The target is a polymerase nucleotidyl transferase domain-containing protein from the TACK group.

Target sequence: MLRKSSSSVKIYYPKHDLAEVVEELGKAMQTLSKELGIEKVTLFGSYAKNRYTVSSDIDILVVYDEKVCDEDKVYKAIRKRVKLSRLEPHLITKTEYSRVRGSRWIRTIEKEGIIIFNKT

Starting antibody Fv, numbered sequentially along each chain: VH: QVQLVQSGAEVKKPGASVKVSCKASGYTFPIYEIHWVRQAPGQGLEWMGRILFIFGITKYAPRLQDRVTMTRDTSTSTVYMELSSLRSEDTAVYYCARLPNFSQGYWGQGTTVTVSS VL: DVVMTQSPLSLPVTLGQPASISCKSSQSLVFNNEVFGLNWFQQRPGQSPRRLIYWGSKRDSGVPDRFSGSGSGTDFTLKISRVEAEDVGVYYCMQLMVRPPTFGQGTRLEIK

The two are predicted to dock like this:
Amino acid sequence: MLRKSSSSVKIYYPKHDLAEVVEELGKAMQTLSKELGIEKVTLFGSYAKNRYTVSSDIDILVVYDEKVCDEDKVYKAIRKRVKLSRLEPHLITKTEYSRVRGSRWIRTIEKEGIIIFNKT
Amino acid sequence: QVQLVQSGAEVKKPGASVKVSCKASGYTFPIYEIHWVRQAPGQGLEWMGRILFIFGITKYAPRLQDRVTMTRDTSTSTVYMELSSLRSEDTAVYYCARLPNFSQGYWGQGTTVTVSS
Amino acid sequence: DVVMTQSPLSLPVTLGQPASISCKSSQSLVFNNEVFGLNWFQQRPGQSPRRLIYWGSKRDSGVPDRFSGSGSGTDFTLKISRVEAEDVGVYYCMQLMVRPPTFGQGTRLEIK
Repeated sequence: MLRKSSSSVKIYYPKHDLAEVVEELGKAMQTLSKELGIEKVTLFGSYAKNRYTVSSDIDILVVYDEKVCDEDKVYKAIRKRVKLSRLEPHLITKTEYSRVRGSRWIRTIEKEGIIIFNKT
Repeated sequence: QVQLVQSGAEVKKPGASVKVSCKASGYTFPIYEIHWVRQAPGQGLEWMGRILFIFGITKYAPRLQDRVTMTRDTSTSTVYMELSSLRSEDTAVYYCARLPNFSQGYWGQGTTVTVSS
Repeated sequence: DVVMTQSPLSLPVTLGQPASISCKSSQSLVFNNEVFGLNWFQQRPGQSPRRLIYWGSKRDSGVPDRFSGSGSGTDFTLKISRVEAEDVGVYYCMQLMVRPPTFGQGTRLEIK
């Protein structure tokens, strides 16, 4: 939620700073990953590049094992557990991830992103 | 300033295919889901599927999965929806849309597809 | 799939009077301390849908304060405190918390 000061010109800050985002996501993945088959979670976009604003989304790429859980359950569990405003989870199965791994955009996410969780 | 601009109206015969385009402008480097939703005359909205723009990965409504294909061209920031084996009940306005939970969503202007013999 | 059921399907209202539209989901759309996944859309004649309300109660940018959303669990309500001529159209609820997204049947609001 955007906050305003009533007394003077102020710089508005995002509700969550990068350190808070990384910590909250990390704690959530420690409790959720085994049950949901989560293999890897990467924070990317403006937050990962430390260039976020009050209107920026918190984008995460979530790789999960489709043999363990389905997309709907993984999405719902993340939404229920993670209390970050503007969180946008992007889900991809382990099999789909392996197929696109060499693409330009996956390389960009791996280069610029912050790994929150990796099963290995 | 994100806009979703769709291709123009189409008239098709039963059994043909239609391919509708949806171009995103007002650019940010996207990883967004683009959804396709159609609306038959006088009816409500029906979700058809979605594509993860950056990966090209799709999920389709089960009723349509045998006939719908969604693709994208990252160089032109455009997604496509193709519906094959058209029937009269496929007559509808077809929308592309960005439907996030929190941030602002966007709908294309709609593309009327008429299927008549 | 999550079934979204709206009532009424047709809502004639006198200008300046309140209007209320109900939406029920077949599954809970609310988790603990947050309201997720219920949106309200307005579709004016000949136009694309426009989001009015998200998270069940939060107005989208540029939406007049005469529109409000409320509810919890499986029962949600869109209220218009004083109906104006420009409010004519079809109103849809939609959930996006459980995939795939699903819509209510729509409520056609008309001026008497």

All structures and binding effects here are computed, and would need confirming by experiment.

## Variant 1: CDR-H1

Heavy-chain F29→W and I31→N are together predicted to be neutral. One enlarges an aromatic ring and the other makes a hydrophobic position polar, but neither the start nor the variant docks reliably enough to compare contacts. The start remains the reference.

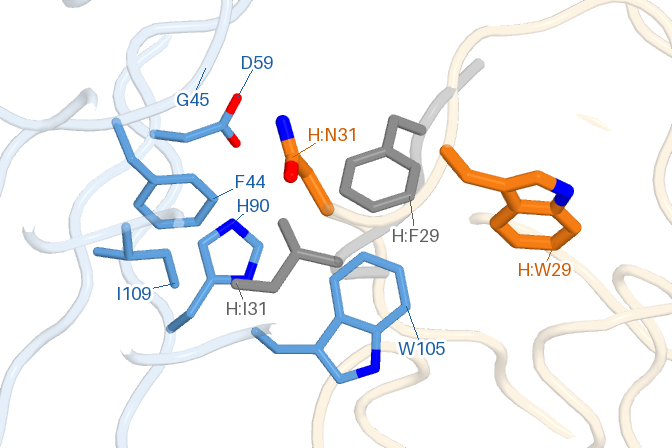
Heavy-chain F29→W and I31→N near target F44, H90 and W105, with old side chains gray, new ones orange and target residues blue. In every panel, a dashed line is a polar contact in that particular model; only those that persist from model to model count as bonds in the text.

## Variant 2: CDR-H1 and CDR-H3

Heavy-chain I31→M with N101→G comes out ahead in the prediction. A defined binding pose emerges: M31 rests against target F44, while G101 grazes target E88. Flexible methionine may fit well against the aromatic ring, and glycine may let its loop approach more closely, though their contributions cannot be separated. Both edits enter the reference.

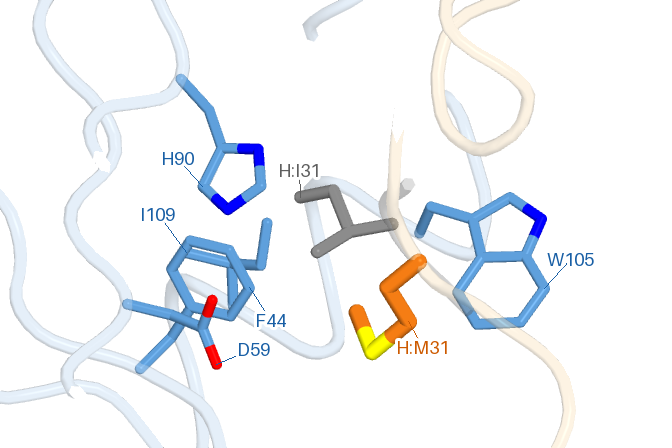
Heavy-chain I31→M beside target F44, H90 and W105.

## Variant 3: CDR-L1

Light-chain F31→Y is predicted to be deleterious. In the reference, F31 nestles against target Y75, K76 and R79; with tyrosine, the antibody's placement becomes uncertain. Lysine and arginine have hydrocarbon stems beneath their charged tips, so this patch may suit a plain ring better than one carrying a hydroxyl.

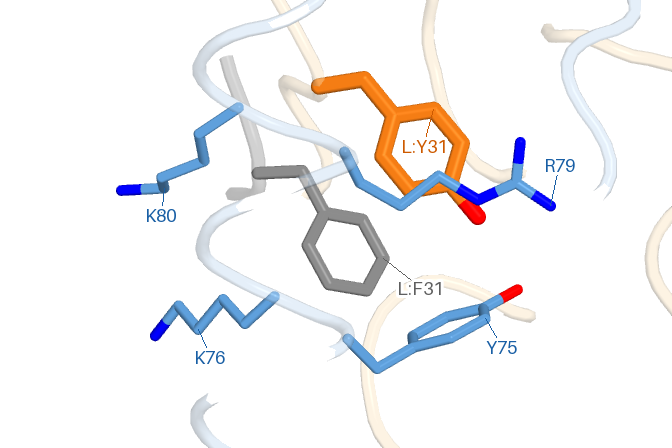
Light-chain F31→Y among target Y75, K76, R79 and K80.

## Variant 4: Two tyrosines

Combining heavy-chain F102→Y with light-chain F31→Y is expected to give a weaker binder. Heavy-chain F102 lies against target R86 and hydrogen-bonds to it through its own backbone, whereas the variant has no dependable pose. The light-chain edit is already unfavorable alone, so the effect of Y102 stays unclear.

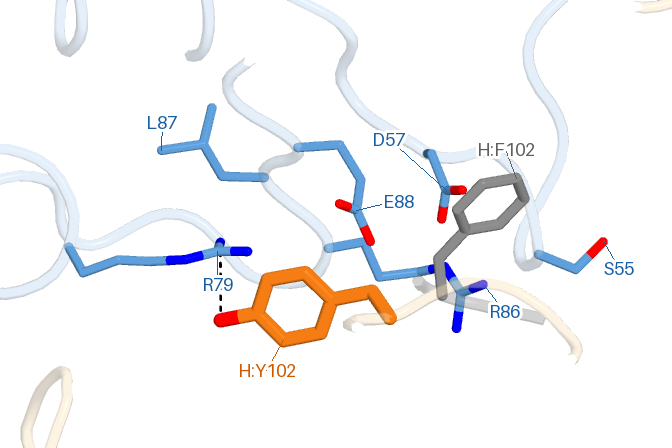
Heavy-chain F102→Y near target R86, L87 and E88.

## Variant 5: Arginine and methionine

Heavy-chain S103→R plus light-chain F31→M comes out behind in the prediction. A serine that just brushes target R86 becomes large and positive, and the ring against target Y75, K76 and R79 disappears. Charge repulsion or lost packing could be responsible, but the modelled complex is too uncertain to tell.

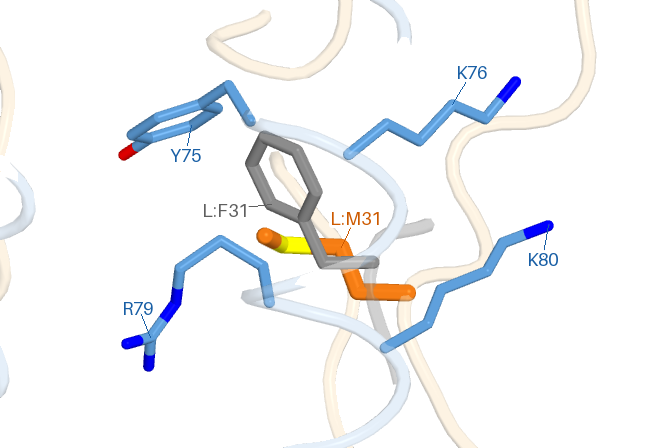
Light-chain F31→M beside target Y75, K76 and R79.

## Variant 6: One extra carbon

Light-chain V35→L is predicted to be beneficial and joins the reference. Valine only skims target R79, and leucine only skims target S85, so local contacts explain little.

The pose shifts, however. The backbones of heavy-chain G101 and light-chain F31 gain hydrogen bonds to target E88 and K83, respectively, and light-chain Q27 gains one to target K76. These may outweigh the loss of heavy-chain F102's backbone bond to target R86 and light-chain F31's contact with target Y75.

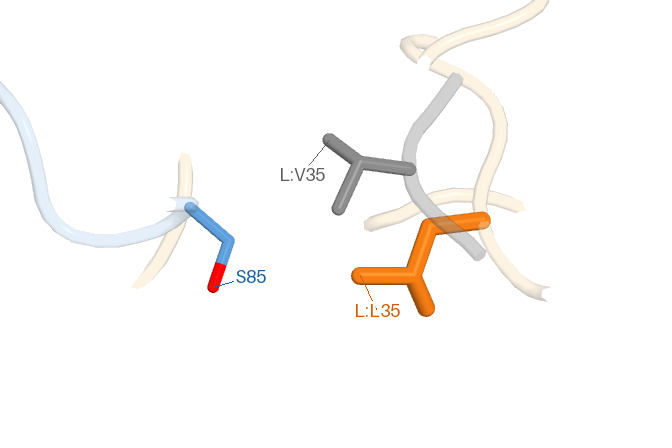
Light-chain V35→L near target S85, with the old binder overlaid on the new pose.

## Variant 7: Light-chain charge

With light-chain N33→E and R99→T, the antibody is expected to be a much weaker binder. Position 33 has no lasting target contact either way. R99, by contrast, forms a salt bridge with target E71, leans on Y75 and hydrogen-bonds to the backbone of P89. Threonine trades these for hydrogen bonds to target D72, while light-chain F31 moves from target K83 to K76 and K80. Losing arginine's reach is a plausible cause, though the edits are entangled.

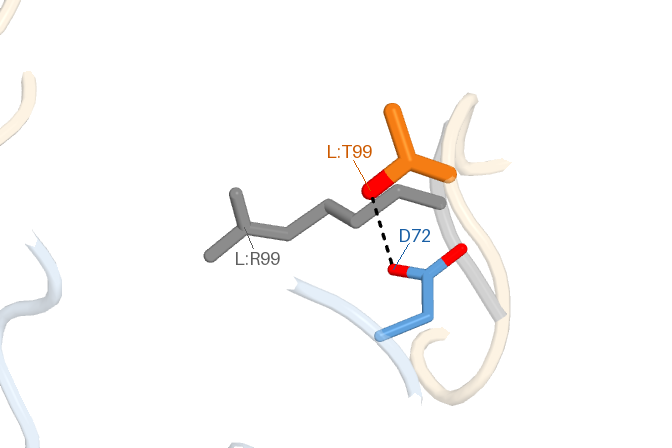
Light-chain R99→T beside target D72, with the old binder overlaid on the new pose.

## Variant 8: CDR-L3

Light-chain R99→T alone comes out far behind in the prediction. Without arginine's links to target E71, Y75 and P89, no convincing pose remains. In this reference, the long, positive side chain appears to act as an anchor.

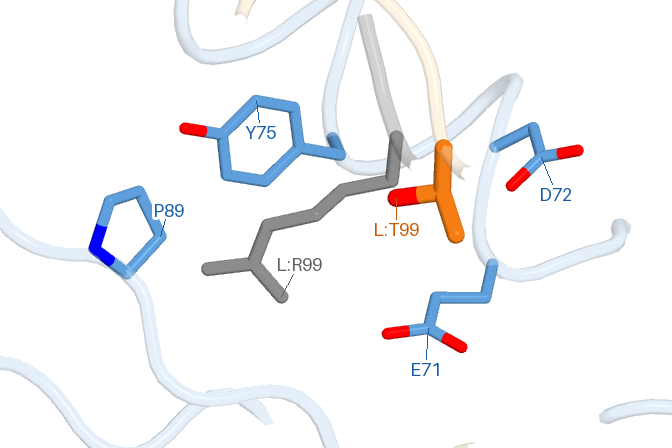
Light-chain R99→T overlaid on the earlier design's pose, near target E71, D72, Y75 and P89.

## Variant 9: Leucine to tyrosine

Light-chain L35→Y is predicted to be strongly deleterious. Tyrosine replaces a glancing contact with target S85 by a hydrogen bond to target K15, but light-chain F31 loses both its packing and its backbone bond to target K83. The bulkier ring may unsettle the loop, costing more than the new bond provides.

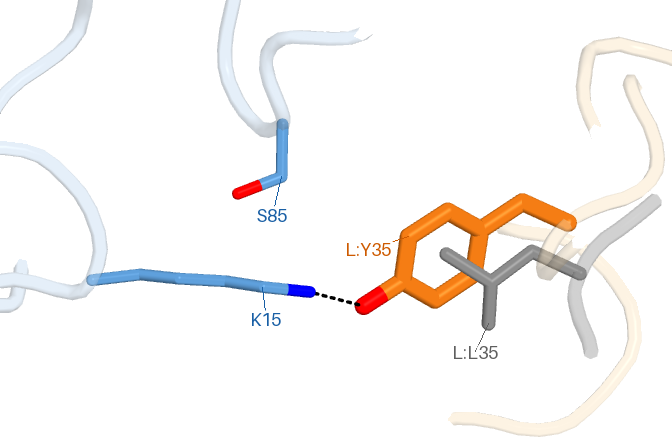
Light-chain L35→Y with target K15 and S85.

## Variant 10: Serine to arginine

A weaker binder is expected from heavy-chain S103→R. Serine hydrogen-bonds to target D57 in the current reference; arginine presses against D57 and forms salt bridges with it and target D59. These attractive-looking contacts do not explain the outcome. Perhaps confining a long, charged side chain and stripping away its water costs more than the bridges repay.

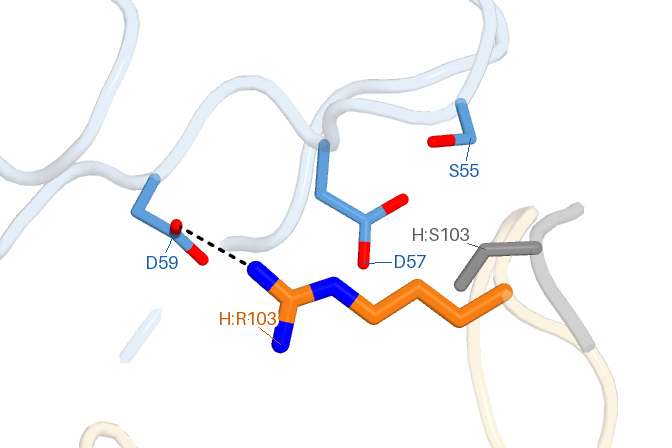
Heavy-chain S103→R near target S55, D57 and D59.

## Variant 11: Both CDR3 loops

Heavy-chain F102→W with light-chain R99→M falls far behind in the prediction. A larger ring replaces the one lying against target S85 and R86, and methionine cannot reproduce arginine's salt bridge to target E71. The variant cannot be placed reliably, and either edit could be responsible.

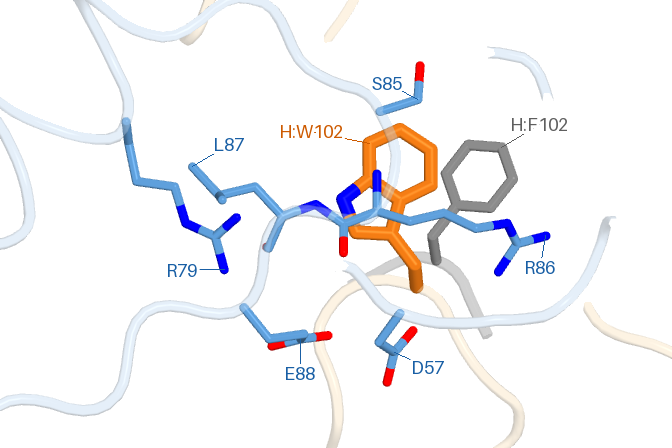
Heavy-chain F102→W near target S85, R86 and E88.

## Variant 12: CDR-L1 and CDR-L3

Light-chain F36→Q together with R99→T is predicted to be strongly beneficial, and both edits enter the reference. Neither F36 nor Q36 keeps steady contact with the target. T99 gives up arginine's contacts with target E71, Y75 and P89, and hydrogen-bonds to target D72 through both backbone and side chain.

In the shifted pose, heavy-chain M31 reaches target H90, heavy-chain F102 meets target E88, and light-chain F31 returns to target Y75. Heavy-chain R98 and S103 release target D57, and light-chain Q27 releases target K76.

Since R99→T alone fares so poorly, F36→Q makes the difference when threonine is present. It may act indirectly, by changing how the loops sit; its effect alone is untested.

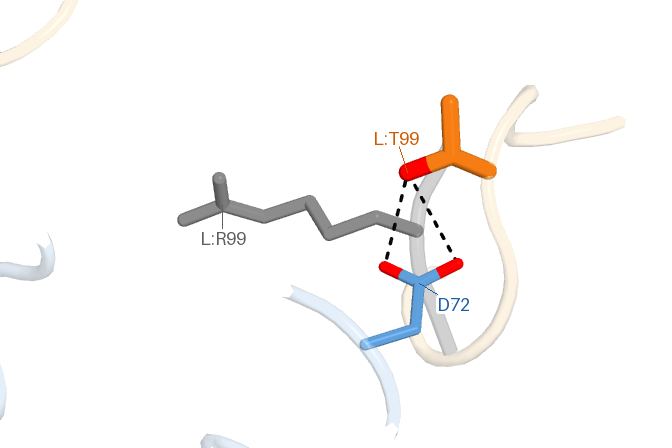
Light-chain R99→T at target D72, with the old binder superimposed on the new pose.

## Variant 13: CDR-H3

The prediction puts heavy-chain F102→I behind the reference. Both side chains touch target R86 and E88, but the position's backbone hydrogen bond moves from R86 to E88, and heavy-chain G101 loses its own bond to E88. Isoleucine branches close to the backbone, which may distort this stretch of the loop.

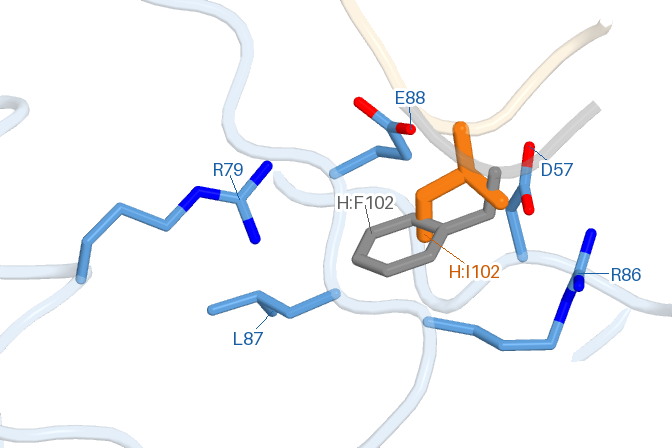
Heavy-chain F102→I beside target R86, L87 and E88.

## Variant 14: CDR-H2 and CDR-L1

Heavy-chain I54→V paired with light-chain N32→Y is predicted to be deleterious. Valine still meets target W105, though with a smaller side chain. Tyrosine lies against target K80 and K83 but forfeits asparagine's hydrogen bond to the backbone of target R79. Either change might outweigh the restored bond between heavy-chain S103 and target D57.

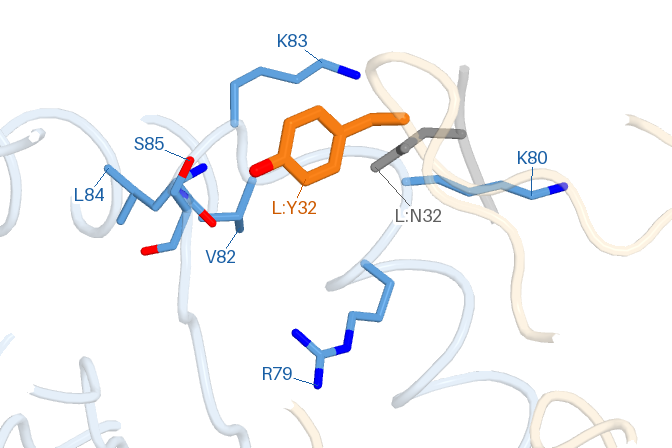
Light-chain N32→Y near target R79, K80 and K83.

## What this target wants

Variant 12 is the best design overall, predicted to be far ahead of the start. It carries heavy-chain I31→M and N101→G, plus light-chain V35→L, F36→Q and R99→T.

Final sequence: VH: QVQLVQSGAEVKKPGASVKVSCKASGYTFPMYEIHWVRQAPGQGLEWMGRILFIFGITKYAPRLQDRVTMTRDTSTSTVYMELSSLRSEDTAVYYCARLPGFSQGYWGQGTTVTVSS VL: DVVMTQSPLSLPVTLGQPASISCKSSQSLVFNNELQGLNWFQQRPGQSPRRLIYWGSKRDSGVPDRFSGSGSGTDFTLKISRVEAEDVGVYYCMQLMVTPPTFGQGTRLEIK

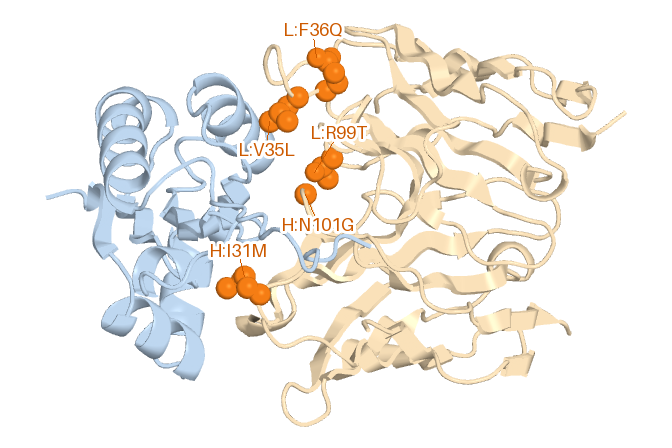
The final complex, with the target pale blue, the binder pale orange and side chains that differ from the start as orange spheres.

The predictions favor hydrophobic heavy-chain residues over the target's nonpolar surface. F29, P30, M31 and I54 cover target F44, H90 and W105, while heavy-chain F55 and I57 extend the coverage to target V100, I106 and I92. Positive heavy-chain R50 and K59 pair with target E71. In CDR-H3, the favored pattern is G101 and F102, with backbone bonds to target E88 and R86, followed by a small serine.

On the light chain, the predictions favor phenylalanine at 31 against target Y75, K76 and R79, a hydrogen-bonding asparagine at 32, and leucine at 35. Light-chain W55 and M97 add packing against target R79 and K76. Threonine at light-chain 99 engages target D72, but is favored only alongside glutamine at 36; with phenylalanine there, arginine is preferred.

The predictions argue against tyrosine at light-chain 31 or 35, isoleucine at heavy-chain 102 and arginine at heavy-chain 103, even where the edit offers a new hydrogen bond or salt bridge.